Researcher: The target is a DUF126 domain-containing protein from Gemmatimonadetes: MPCLQGRALIAGEIAAPAAVSRVGFNPFASFCDQFDGGIDTAVCGDPQNAELFGEPLTGRIVLAPFCVGSTSAGPCWERMAELGLAPAGLLLPGDVDPLTAGGLILADVWLDTPIVCVDRLGPELLDRVETGDELRVGRDGVVSW

The starting antibody Fv is: VH: QVQLQESGPGLVKPSETLSLTCTVSGFSLIFYSVHWVRQAPGKGLEWLGVIDLEFDIYYNTPFTSRLTISVDTSKNQFSLKLSSVTAADTAVYYCARGSGNYFSHWGQGTLVTVSS VL: EIVLTQSPDFQSVTPKEKVTITCRASQSVGGSLHWYQQKPDQSPKLLIKHAYLLQSGIPSRFSGSGSGTDFTLTINSLEAEDAATYYCQQSIDYPYTFGQGTKLEIK

Where do they meet?

Modeller: The heavy chain, HC, covers a largely hydrophobic patch around target F28, F35 and P75, plus the acidic loop residues D33 and D36. The light chain, LC, meets target P47 and F53. Binder residues carry HC or LC, and unlabelled ones are the target's. Numbering is sequential along each chain. All structures and binding effects here are predictions, not measurements, and may be mistaken.

Researcher: What does HC F to N at position 31 do?

Modeller: It is predicted to destabilize the complex greatly. In the parent, the best design so far, this CDR-H1 ring rests against F35, P75, C76 and R79. The mutant has no reliable pose, probably because small, polar asparagine cannot cover that surface.

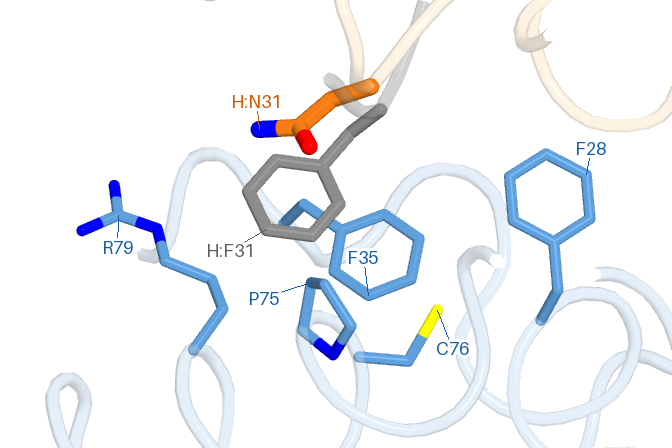
HC F to N at position 31, overlaid on the parent's pose near F35, P75, C76 and R79, with the old side chain gray, the new orange and target residues blue. The close-ups each come from a single predicted structure, whose polar contacts are dashed; the text follows the consensus of the predictions, so the two can differ.

Researcher: And HC R to H at position 97?

Modeller: Strong destabilization is predicted. The CDR-H3 arginine forms salt bridges with D33 and D36, whereas the mutant cannot be placed confidently. Histidine, shorter and mostly neutral, likely suits these carboxylates poorly.

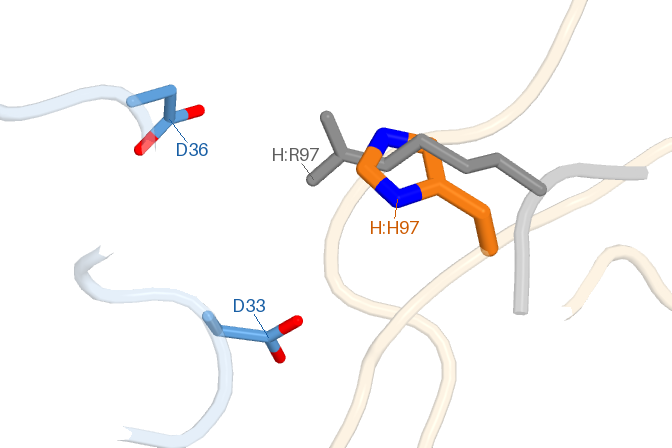
HC R to H at position 97, beside D33 and D36.

Researcher: What about HC E to L at position 54?

Modeller: This is also predicted to destabilize the complex severely. The CDR-H2 glutamate hydrogen-bonds to the T71 backbone, which a leucine side chain cannot do. How the mutant sits is uncertain.

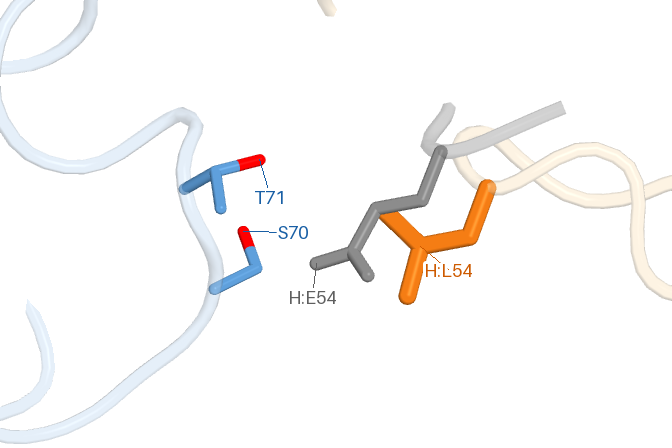
HC E to L at position 54, near S70 and T71.

Researcher: How does LC S to Y at position 32 fare?

Modeller: It is predicted to stabilize the complex, and this mutant becomes the parent. The CDR-L1 serine has no steady contact. Tyrosine reaches P47 and Q48, packing against both and hydrogen-bonding to Q48, so a ring with a polar tip seems well matched.

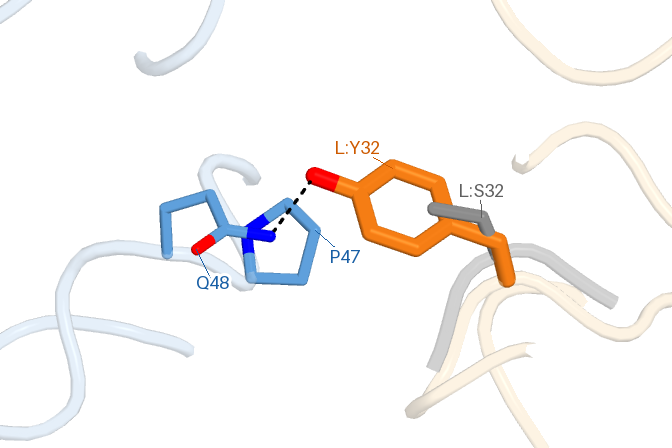
LC S to Y at position 32, with P47 and Q48.

Researcher: Next door, LC G to L at position 31?

Modeller: The complex is predicted to gain stability, so leucine stays. Glycine makes no lasting contact, while leucine lies against P47 and F53, plausibly burying more nonpolar surface.

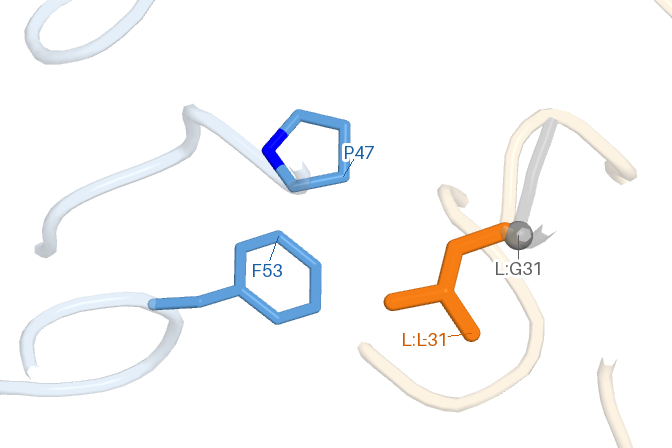
LC G to L at position 31, with P47 and F53.

Researcher: And LC L to M at position 53?

Modeller: This replacement is predicted to stabilize the complex and is kept. Either side chain packs from CDR-L2 against target F53, though flexible methionine may fit the ring better. LC Y32 also regains packing against Q48, which has lapsed in the parent.

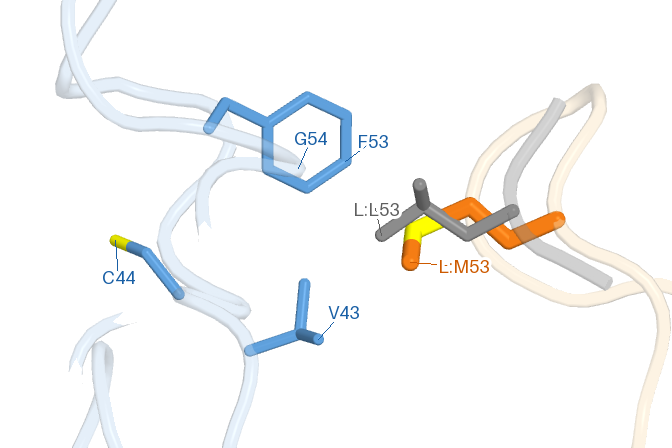
LC L to M at position 53, near target V43, C44, F53 and G54.

Researcher: What happens with HC S to G at position 99?

Modeller: Predicted stability is about unchanged, and the parent stays. The CDR-H3 serine touches D33 and hydrogen-bonds to its backbone. Glycine only grazes F28 and C32, and LC Y32 loses its Q48 packing. The contacts don't explain why these losses are tolerated.

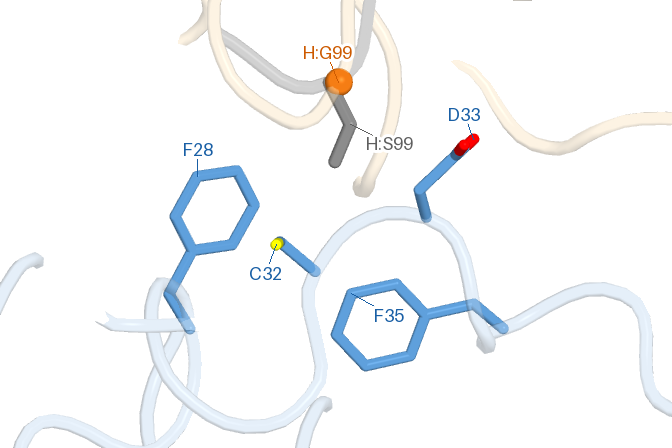
HC S to G at position 99, among F28, C32, D33 and F35.

Researcher: How about HC E to W at position 54?

Modeller: It is predicted to destabilize the complex. In this parent, glutamate only brushes S70 and T71, while tryptophan packs against S70. Added bulk seems a poor substitute for a carboxylate beside these polar residues.

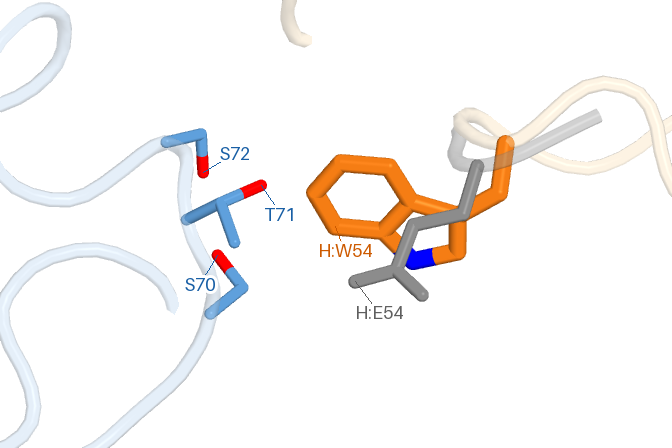
HC E to W at position 54, near S70, T71 and S72.

Researcher: What if HC E to S at position 54 accompanies LC H to D at position 50?

Modeller: Together they are predicted to destabilize the complex greatly. HC S54 loses even the light touch on S70 and T71. In CDR-L2, histidine meets P47 and F53, but aspartate keeps only F53. A charge beside that nonpolar patch may be costly, though neither replacement is isolated.

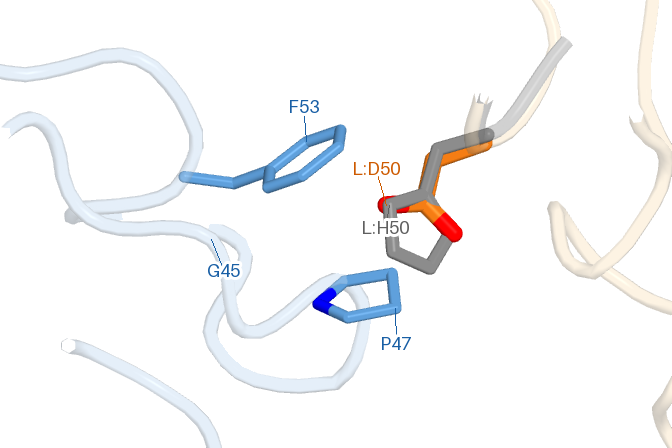
LC H to D at position 50, with G45, P47 and F53.

Researcher: And HC Y to I at position 32 with LC M to A at position 53?

Modeller: The prediction is a far less stable complex. The CDR-H1 tyrosine lies against D33, F35 and D36, hydrogen-bonding to D36 and the F35 backbone, while methionine covers F53. The mutant lacks a dependable pose, and either replacement could be responsible.

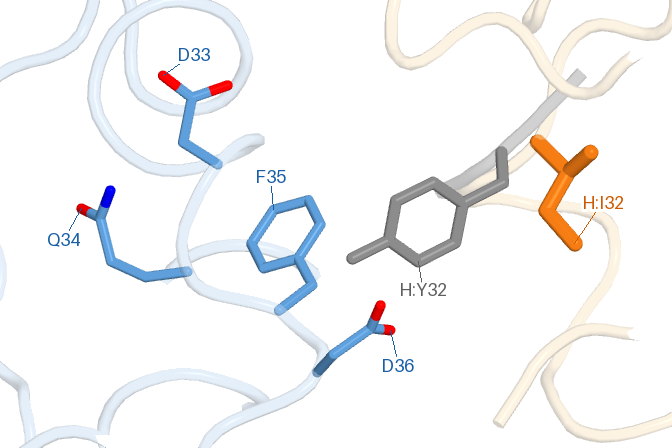
HC Y to I at position 32, beside D33, Q34, F35 and D36.

Researcher: What does HC Y to L at position 32 do alone?

Modeller: It is predicted to destabilize the complex sharply. Leucine holds none of tyrosine's contacts, and HC S104 loses its hydrogen bond to D33. This loop apparently needs aromatic packing and hydrogen bonding beyond what a plain hydrophobic side chain offers.

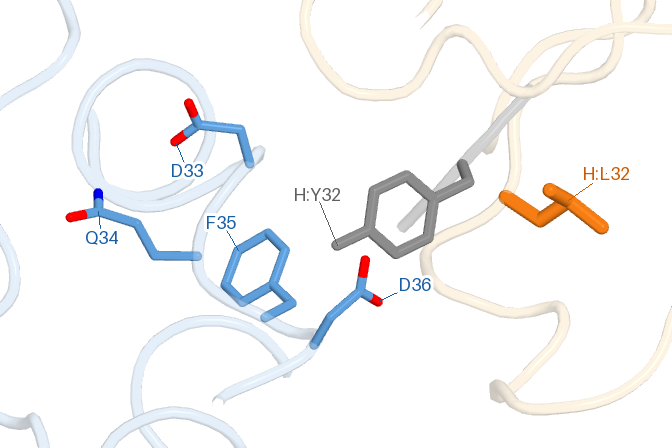
HC Y to L at position 32, beside D33, Q34, F35 and D36.

Researcher: And HC E to K at position 54?

Modeller: A large loss of stability is predicted. Glutamate's faint contact with S70 and T71 gives way to an uncertain pose. Lysine reverses the charge and cannot accept hydrogen bonds, which may matter here.

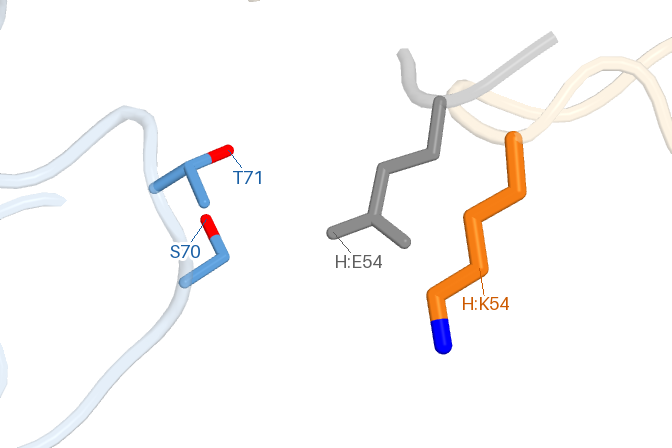
HC E to K at position 54, near S70 and T71.

Researcher: What about HC I to S at position 30 plus HC R to N at position 97?

Modeller: The pair is predicted to destabilize the complex greatly. The parent's isoleucine rests on P75 and its arginine pairs with D33 and D36, but the mutant has no trustworthy placement. Losing the positive charge fits the earlier histidine result, although serine may contribute.

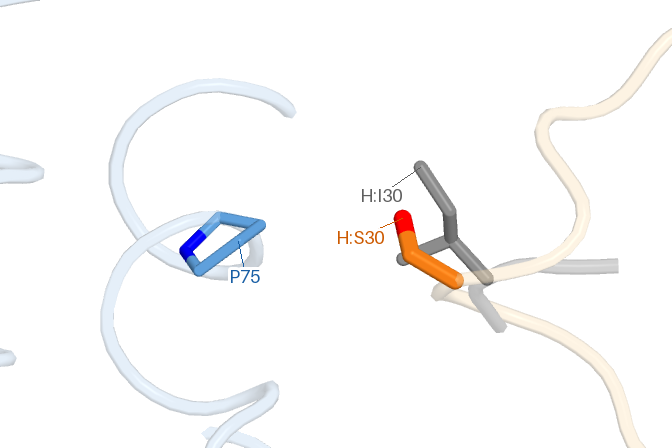
HC I to S at position 30, beside P75.

Researcher: How does HC S to T at position 104 compare?

Modeller: It is predicted to leave stability much the same, so serine stays. The CDR-H3 serine hydrogen-bonds to D33, which threonine scarcely reaches. That bond seems dispensable.

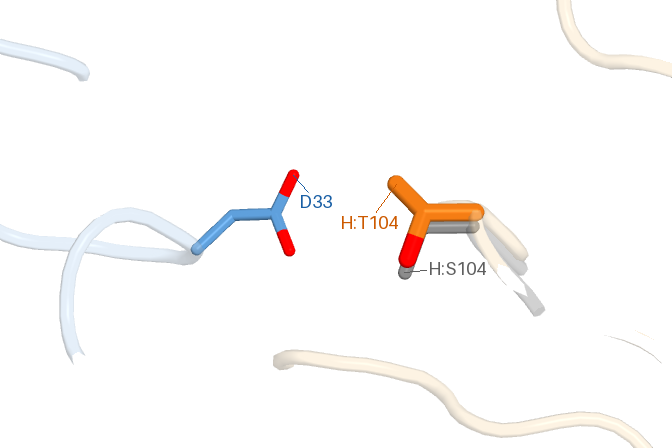
HC S to T at position 104, beside D33.

Researcher: And HC S to D at position 28 with HC L to H at position 53?

Modeller: These are predicted to stabilize the complex, and both enter the parent. HC position 28 has no steady contact either way, and histidine in CDR-H2 packs against target F28 as leucine does. Elsewhere, HC Y32 gains a hydrogen bond to the D36 backbone, and HC E54 gains bonds to S70 and the T71 backbone. The benefit may be indirect, and neither replacement can be credited alone.

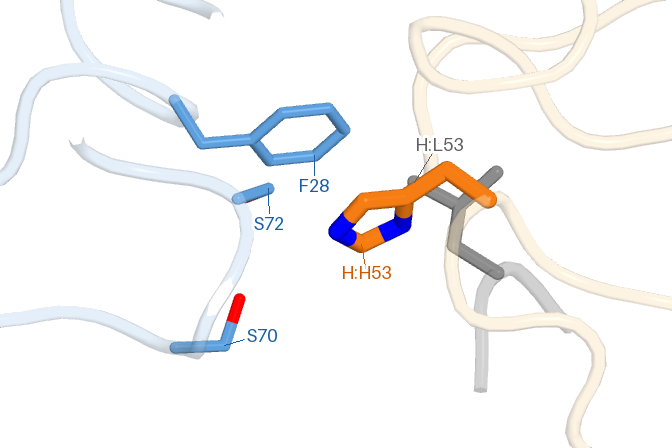
HC L to H at position 53, near target F28, S70 and S72.

Researcher: What follows from HC F to L at position 27?

Modeller: The complex is predicted to lose stability. This CDR-H1 phenylalanine only skims D36, leucine makes no steady contact, and HC E54 loses its bond to S70. The ring may support the binder's loop shape.

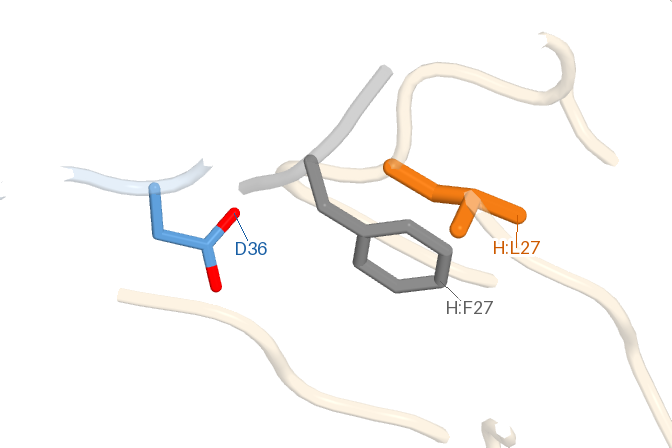
HC F to L at position 27, near D36.

Researcher: And LC L to W at position 31 with LC Y to H at position 32?

Modeller: That combination is predicted to destabilize the complex strongly. Tryptophan just grazes P47, where leucine packs against P47 and F53. Histidine keeps P47 but loses tyrosine's packing and hydrogen bond with Q48. Tryptophan may be too bulky or histidine too short, but their effects cannot be separated.

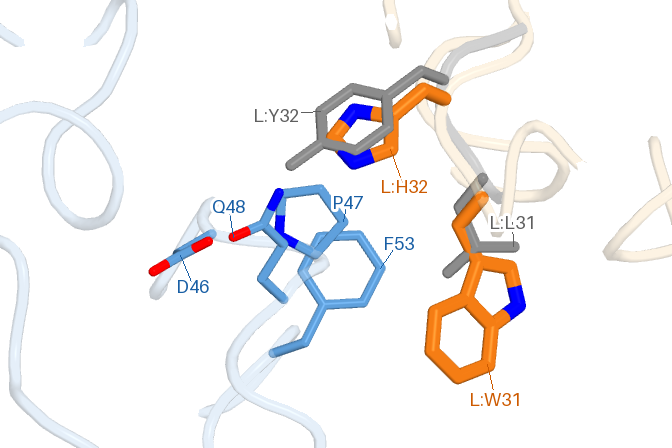
LC L to W at position 31 and Y to H at position 32, with D46, P47, Q48 and F53.

Researcher: Which design ranks highest overall?

Modeller: The one carrying HC D28, HC H53, LC L31, LC Y32 and LC M53. Its interface is confidently modelled, and its complex is predicted to be far more stable than the starting one: VH: QVQLQESGPGLVKPSETLSLTCTVSGFDLIFYSVHWVRQAPGKGLEWLGVIDHEFDIYYNTPFTSRLTISVDTSKNQFSLKLSSVTAADTAVYYCARGSGNYFSHWGQGTLVTVSS VL: EIVLTQSPDFQSVTPKEKVTITCRASQSVGLYLHWYQQKPDQSPKLLIKHAYMLQSGIPSRFSGSGSGTDFTLTINSLEAEDAATYYCQQSIDYPYTFGQGTKLEIK

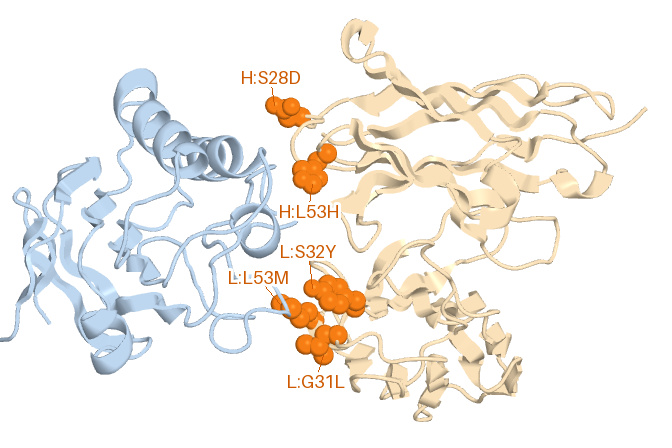
The whole final complex, with the target pale blue, the binder pale orange and side chains that differ from the start as orange spheres.

Researcher: So what does this target want from a binder?

Modeller: The predictions favor an aromatic HC F31 against F35 and P75, a positive HC R97 at D33 and D36, and HC Y32 packing and hydrogen-bonding along that acidic loop. Beside S70 and T71 they prefer the carboxylate of HC E54. HC D28 and HC H53 are favored as a pair.

Around P47 and F53, they favor medium-sized hydrophobic side chains, LC L31 and LC M53, with LC Y32 bonding to Q48 and probably LC H50 retained.

HC positions 99 and 104 tolerate the small replacements examined. The predictions argue against removing the rings at HC positions 27, 31 and 32, neutralizing HC R97, or putting hydrophobic or positive side chains at HC position 54.